The starting design is a 74-residue minibinder that lays its β-strands against a MORN repeat-containing protein from Marseilleviridae.

Target sequence: METFLSNKEILPFLLTTDVEVREEEIKREIPSKVQAFWSREPVDVLLLYKRKSTFSFRKGTNIKHGPFSSVIEHGRKRGNGPEIYNKLTRVRGRYVDGKLEGEKEETFYFLKRGEEFVLCGTTTTTYKRGVKHGMQTVKNSEDRVVTRLYQNGEKDKETQQ

Starting design: MKLTKKELKEFAKELAEDKNIEKRPPIKVTVKNDDGTTTKGYVIVDYNPDSKVGFIFFVDEDGDFTFLRMVDLD

Folding the sequences together gives this model.
């Protein structure tokens, strides 16, 4: 699955600001213990994380500026067994001079055995100068929308519809 | 416990209101299918503290997962 910014999303930045687009891939493996349904004791696993991103930067700098998108996969590996990635998150948002600004959307999927993706839900969070500020909505797939309001990183209220 | 598919979804909604959901052990459940057969398995909560988003699944004895509900504990 690819992380692309469409020409519609990026071209206005390229024409009106001095930005450039870069791709990034990060992989992490974290030893951990998890509770499994077939075991009384937590089992040792290697938690797997990989992220492929497309970021916009101010040209010639490492300052994020403009739209970005990411695809994040989570998985696990037990012992010498296969690596199994079964969670996928799509992230879209934007930066202004190194800080999150405006709406960030996260869409969560579970990869059922084989190739079937299941939409689990979507979270939209509003940021101002890198801090949660404004509305956050949490939508479970075919279920209720929960709305939260943040001020300077702190949650004020939560409403379920 | 023994639940229909409808009751399983309602159980997941009730479980999502549990303030200690990330500490819940797997819950043994037998699901009664529409054709009268049953499927044994577990209701689990798969929570990643970094994301503060959890997932409630039913996993049967063959290891097949059925998504029930997303939990946001932020």

Binder Val53, Phe55, Phe57, Phe65, Phe67 and Met70, on strands 3 and 4, cover a patch around target Phe108, Phe110 and Cys120. Binder Pro26, Tyr42 and Val59 meet Phe37 on a target loop, while binder aspartates pair with target lysines and arginines. All structures here are model-generated, and all outcomes are predicted from them rather than measured.

## Round 1

How does K13R/K32E/Y42E rate as a change to binding? Harmful, by prediction, so the starting design stays.

Binder Lys13 and Lys32 have no stable target contact, whereas Tyr42 on strand 2 rests against target Phe37. The variant cannot be placed reliably. Trading a ring for a charge beside Phe37 may be the cost, but the edits are not separated.

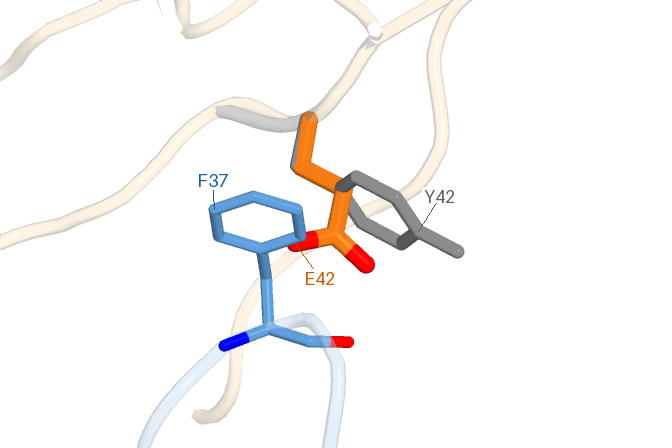
Y42E is overlaid on the earlier pose near target Phe37, with the old side chain gray, the new one orange and the target residue blue. Dashes in these pictures mark polar contacts in a single prediction; the text goes by what most predictions agree on, which may be fewer bonds.

## Round 2

Could D46K/F55Q give the binder a tighter hold? No, the predicted hold is looser.

Binder Asp46 forms a salt bridge with target Lys87, and binder Phe55 covers target Phe108 and Cys120. No dependable pose emerges after the change. Lysine could repel Lys87, and glutamine could leave the nonpolar patch poorly covered.

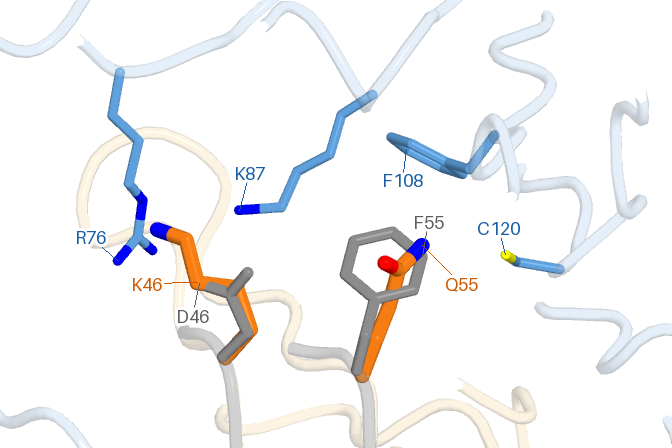
D46K/F55Q is overlaid on the earlier pose near target Arg76, Lys87, Phe108 and Cys120.

## Round 3

Does the F67Y/R69A variant bind more tightly than the best design so far? No, it is expected to bind less tightly.

On strand 4, Phe67 lies against target Cys120 and Arg69 against target Asn140. The variant's placement is uncertain. A hydroxyl in a nonpolar spot and the loss of a long side chain are both plausible costs.

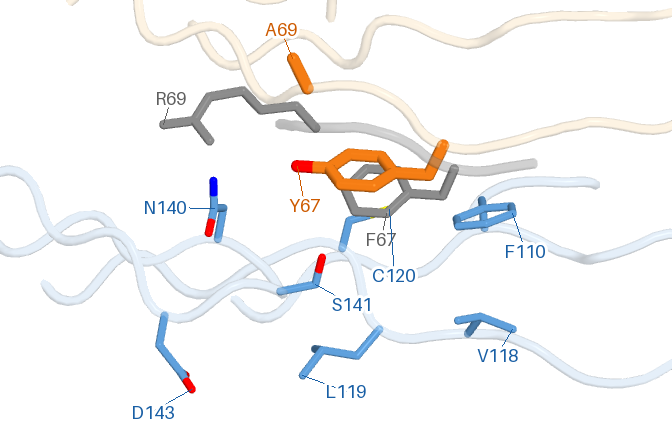
F67Y/R69A is shown with target Phe110, Val118, Cys120 and Asn140.

## Round 4

How does F57Y/V71L rate for binding? Most likely harmful, the prediction says.

Binder Phe57 meets target Phe110, while binder Val71 has no lasting contact. The variant finds no convincing pose. Suspicion falls on the tyrosine hydroxyl, which is costly to bury without a partner, though Leu71 could contribute.

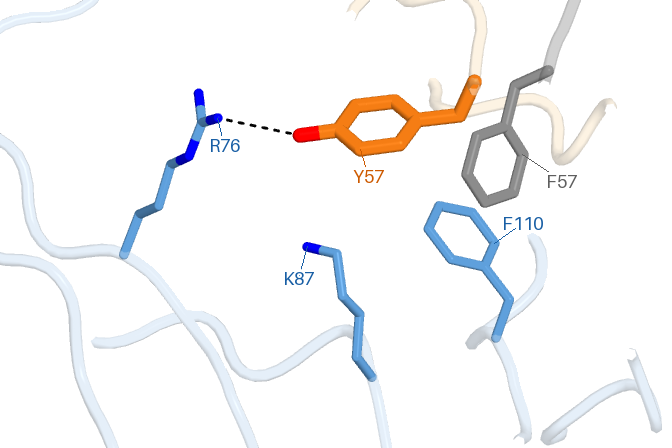
F57Y is shown with target Arg76, Lys87 and Phe110.

## Round 5

Could G63D/F65Q tighten the binder's hold? Yes, the predicted hold is far tighter, and both edits carry forward.

On strand 4, Gly63 makes a backbone hydrogen bond to target Arg113. Asp63 instead forms salt bridges with target Arg76 and Arg78. Binder Gln65 touches target Phe110, as the phenylalanine does.

The pose also shifts. Binder Phe57, Glu61 and Phe67 gain contact with target Lys87, Phe37 and Phe110 respectively, while binder Pro26 and Val59 leave Phe37. An acid beside arginines is an appealing explanation, but neither edit is tested alone.

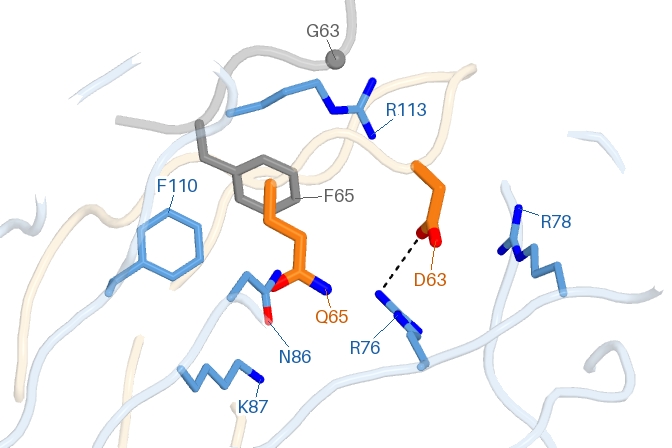
G63D/F65Q is shown with target Arg76, Arg78, Phe110 and Arg113.

## Round 6

Does M70S/D74E bind more tightly than the new best design so far? No, modelled binding is much weaker.

Binder Met70 nestles against target Phe108, Cys120 and Gly121, and the binder's terminal Asp74 hydrogen-bonds to target Tyr150 and Lys155. The variant has no trustworthy placement. Serine is probably too short to fill the methionine's space, and the longer acid may also fit poorly.

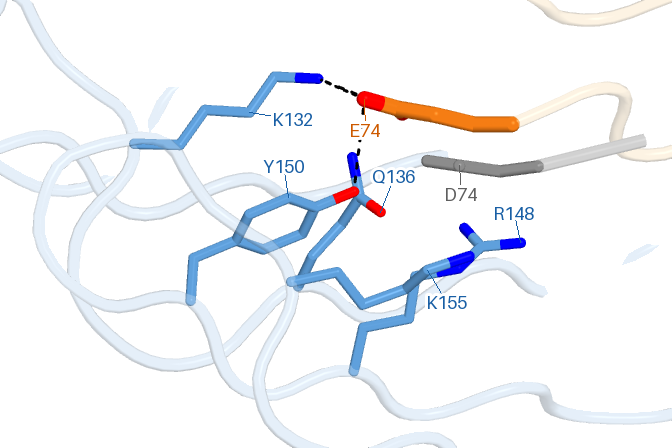
D74E is shown with target Lys132, Arg148, Tyr150 and Lys155.

## Round 7

How does Y42F/Q65F/R69A rate as a change to binding? It is predicted to be very harmful.

Binder Phe42 keeps target Phe37 and adds Gln35, and binder Phe65 still meets target Phe110. Ala69 gives up the arginine's glancing contact with target Asn140, and binder Met70 slips off target Cys120. These modest changes do not readily explain so large a drop.

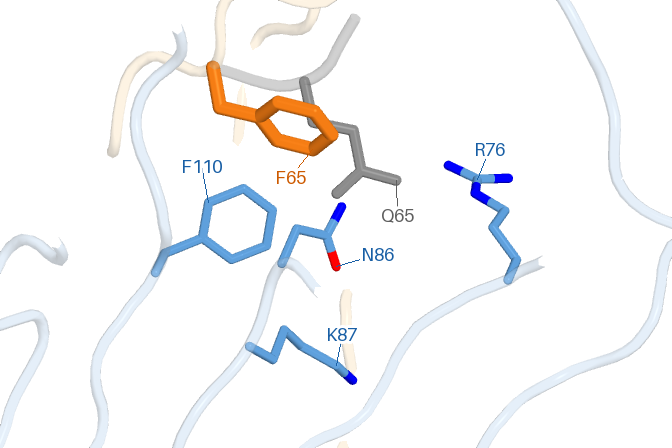
Q65F is shown with target Arg76, Asn86, Lys87 and Phe110.

## Round 8

Could F55H/F67Y/M70Q give a firmer hold? No, the computed hold is far looser.

Binder His55 keeps target Phe108 but loses Cys120, and binder Tyr67 trades target Phe110 for Phe108. Where Met70 packs closely, Gln70 only grazes target Gly121 and its neighbours. Binder Val53 also leaves Phe108. Every edit adds polarity over a nonpolar patch, which probably accounts for their joint cost.

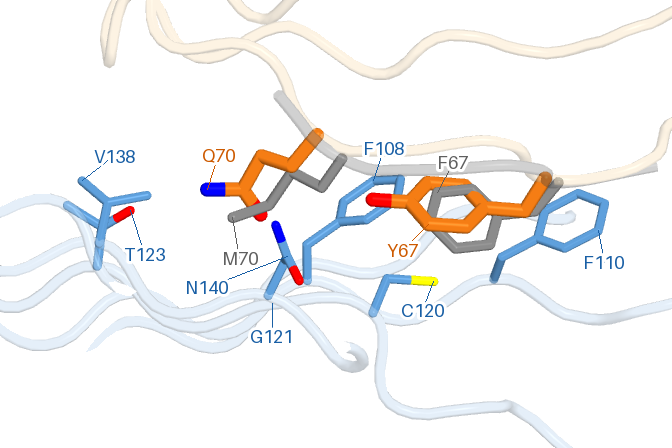
F67Y/M70Q is shown with target Phe108, Phe110, Cys120 and Gly121.

## Round 9

Does R69S/M70D bind more tightly than the best design so far? No, far less tightly, by prediction.

Binder Arg69 only brushes target Asn140, whereas binder Met70 sits against target Phe108, Cys120 and Gly121. No reliable pose remains. The likelier culprit is Asp70, since this site offers little to compensate a buried charge.

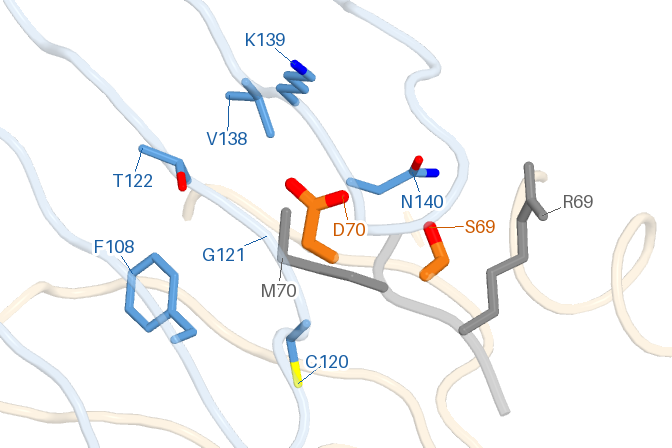
R69S/M70D is shown with target Phe108, Cys120, Gly121 and Asn140.

## Round 10

How does D64F/Q65F rate for binding? Strongly harmful, as modelled.

Binder Asp64 skims target Arg113, and Phe64 packs against it. Binder Phe65 keeps target Phe110 and adds Arg76. The extra packing does not explain the result, though removing an acid near a positively charged surface might.

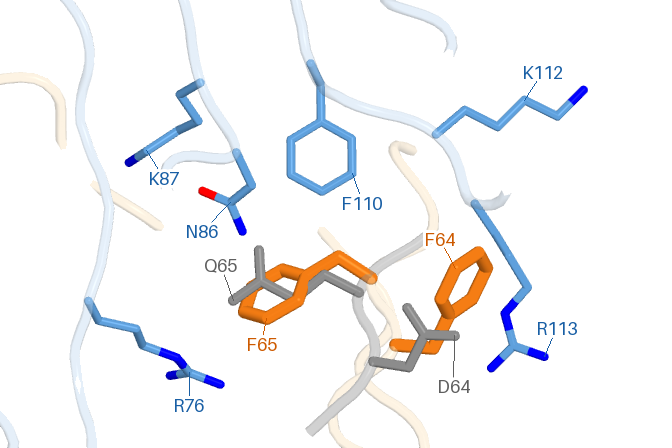
D64F/Q65F is shown with target Arg76, Phe110, Lys112 and Arg113.

## Round 11

Could D50Y/F57Y strengthen the hold? No, a much looser hold is expected.

In a binder loop, Asp50 has no regular partner, while Tyr50 reaches target Tyr49. Binder Tyr57 keeps target Phe110 but loses Lys87, and binder Asp63 stops packing against target Arg78. Binder Asn48 and Phe55 gain target His74 and Lys87 respectively. Together with round 4, this suggests a hydroxyl suits position 57 poorly, although neither round isolates it.

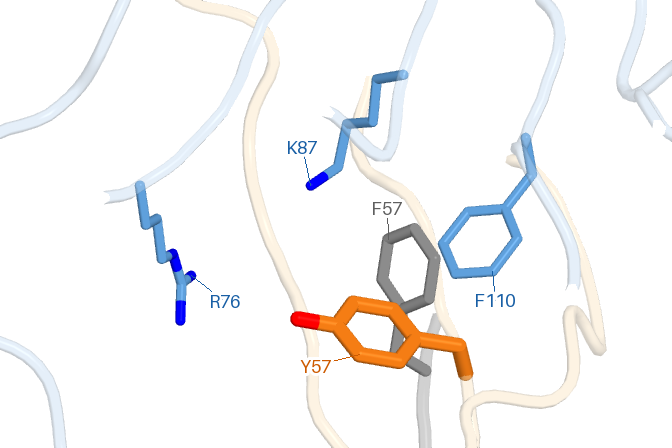
F57Y is shown beside target Arg76, Lys87 and Phe110.

## Round 12

Does F67I/D72Q bind more tightly than the best design so far? No, predicted binding is weaker.

Binder Ile67 retains the ring's contacts with target Phe110 and Cys120. Binder Gln72 hydrogen-bonds to target Thr123 but replaces the salt bridge to Arg148 with a backbone hydrogen bond. Binder Asp63 also loses packing against target Arg78, and binder Asp74 its bond to target Lys155. Either the lost charge pair or the smaller side chain at 67 could matter.

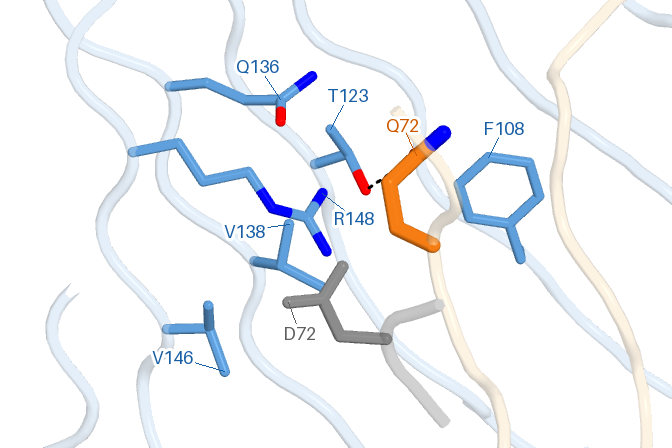
D72Q is shown with target Thr123, Val138, Val146 and Arg148.

## Round 13

How does F55Q/F57Y/D64Y rate as a change to binding? Very harmful, according to the prediction.

Beforehand, binder Phe55 covers target Phe108 and Cys120, binder Phe57 meets target Lys87 and Phe110, and binder Asp64 lightly touches target Arg113. Afterwards the pose is unresolved. Making both strand 3 side chains more polar probably hurts, and losing the acid may add to it.

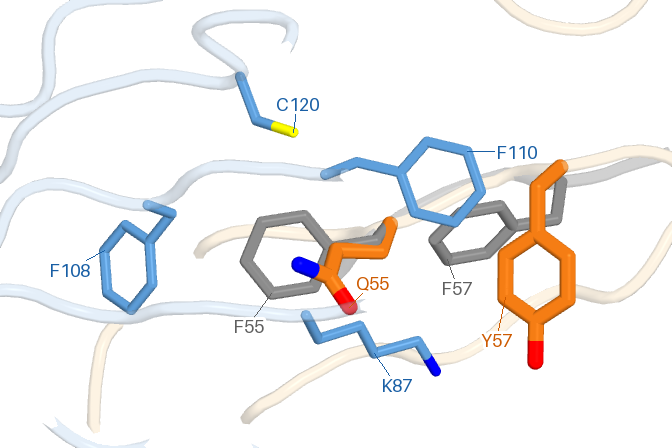
F55Q/F57Y is overlaid on the earlier pose near target Lys87, Phe108, Phe110 and Cys120.

## Round 14

Could Y42Q/Q65F/R69Y give a tighter hold? Yes, the modelled hold is tighter, and all three edits carry forward.

Binder Gln42 stays against target Phe37, and binder Phe65 adds target Arg76 to Phe110. Tyr69 turns a faint contact with target Asn140 into a hydrogen bond and packs against both Asn140 and Glu142. Lys9 and Lys13 on the binder's helix now reach Glu142 too, and binder Asp72 gains target Val146.

Q65F also appears in the losing variants of rounds 7 and 10, so its companions seem to matter. Tyr69 is a plausible contributor, but the credit belongs to the set.

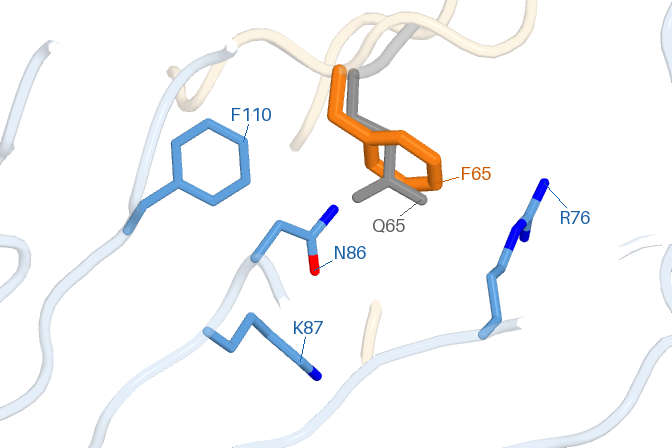
Q65F is shown beside target Arg76, Asn86, Lys87 and Phe110.

## Round 15

Does D46W bind more tightly than the best design so far? Yes, it is predicted to, and the edit is kept.

On strand 2, Asp46 forms a salt bridge with target Lys87, whereas Trp46 lies against target His74 and Lys87. Binder Gln42 gains hydrogen bonds to the target backbone at Gln35 and Phe37, and binder Ser51 bonds to target Glu106. This lone edit earns the credit. A broad ring against a histidine and a lysine's hydrocarbon stem is apparently worth more here than the charge pair.

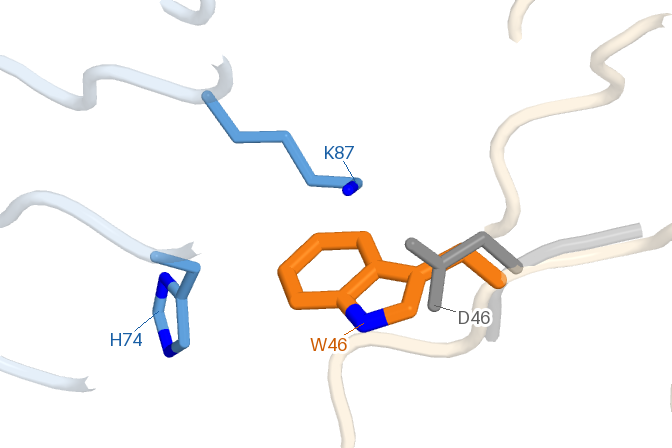
D46W is shown with target His74 and Lys87.

## Round 16

How does Q42Y/W46D/Y69E rate for binding? Severely harmful, by prediction, so it is dropped.

Binder Tyr42 touches target Phe37 but lacks the glutamine's backbone bonds. Asp46 exchanges ring packing for salt bridges with target Arg76 and Lys87. Glu69 pairs with target Arg144 but loses the hydrogen bond to Asn140. Binder Lys13 and Ser51 also let go of target Glu142 and Glu106. The new salt bridges seemingly cannot repay these losses.

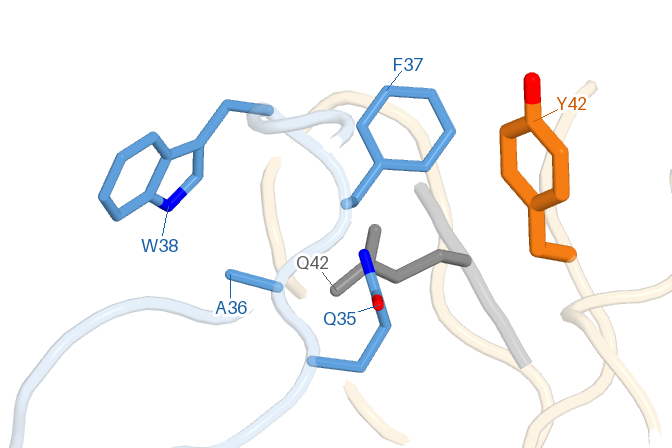
Q42Y is shown with target Gln35, Ala36, Phe37 and Trp38.

## Round 17

Could F67L tighten the hold? No, the predicted hold is far looser, and Phe67 stays.

Binder Phe67 spans target Phe110 and Cys120, and with leucine the binder has no well-defined pose. Since this edit stands alone, a nonpolar side chain is not enough in itself. The ring's shape probably matters, although the isoleucine variant of round 12 keeps these contacts and suffers less, a difference the contacts do not explain.

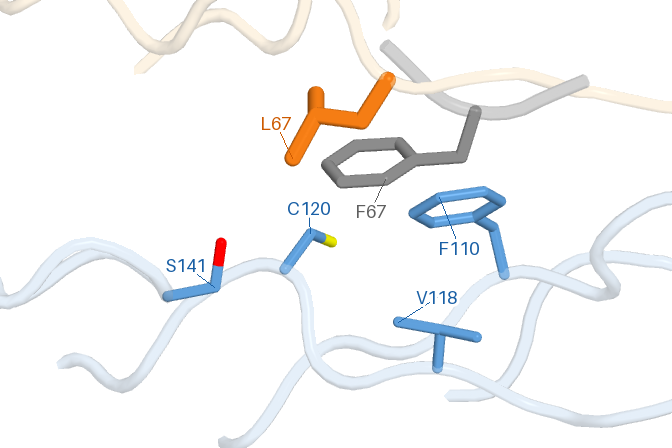
F67L is shown with target Phe110, Val118, Cys120 and Ser141.

## What this target wants

The best design overall comes from round 15 and is predicted to bind far better than the start. It carries Y42Q/D46W/G63D/R69Y, with position 65 back to phenylalanine.

Final design: MKLTKKELKEFAKELAEDKNIEKRPPIKVTVKNDDGTTTKGQVIVWYNPDSKVGFIFFVDEDDDFTFLYMVDLD

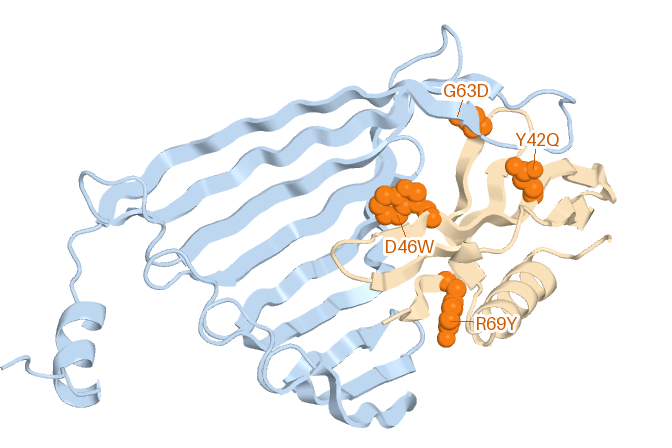
The final complex shows the target in pale blue and the binder in pale orange, with side chains that differ from the start as orange spheres.

The predictions favor a nonpolar centre, with binder Phe55, Phe57, Phe67 and Met70 over target Phe108, Phe110 and Cys120. Every variant altering one of these fares worse, though only Phe67 is tested alone. Binder position 65 seems more tolerant, since both glutamine and phenylalanine appear in improved designs.

Around that centre, they favor acids facing the target's basic residues: binder Asp63 by Arg76 and Arg78, Asp64 by Lys112, Asp72 by Arg148, and Asp74 by Arg148 and Lys155. They also favor tryptophan at binder position 46, against target His74 and Lys87. With less direct support, they favor hydrogen-bonding side chains at binder positions 42 and 69, glutamine for the target's Phe37 loop and tyrosine for its Asn140.

The predictions argue against shrinking the central side chains or making them polar, against removing the acids at 64 and 72, and against assuming that an added salt bridge can replace a well-placed ring.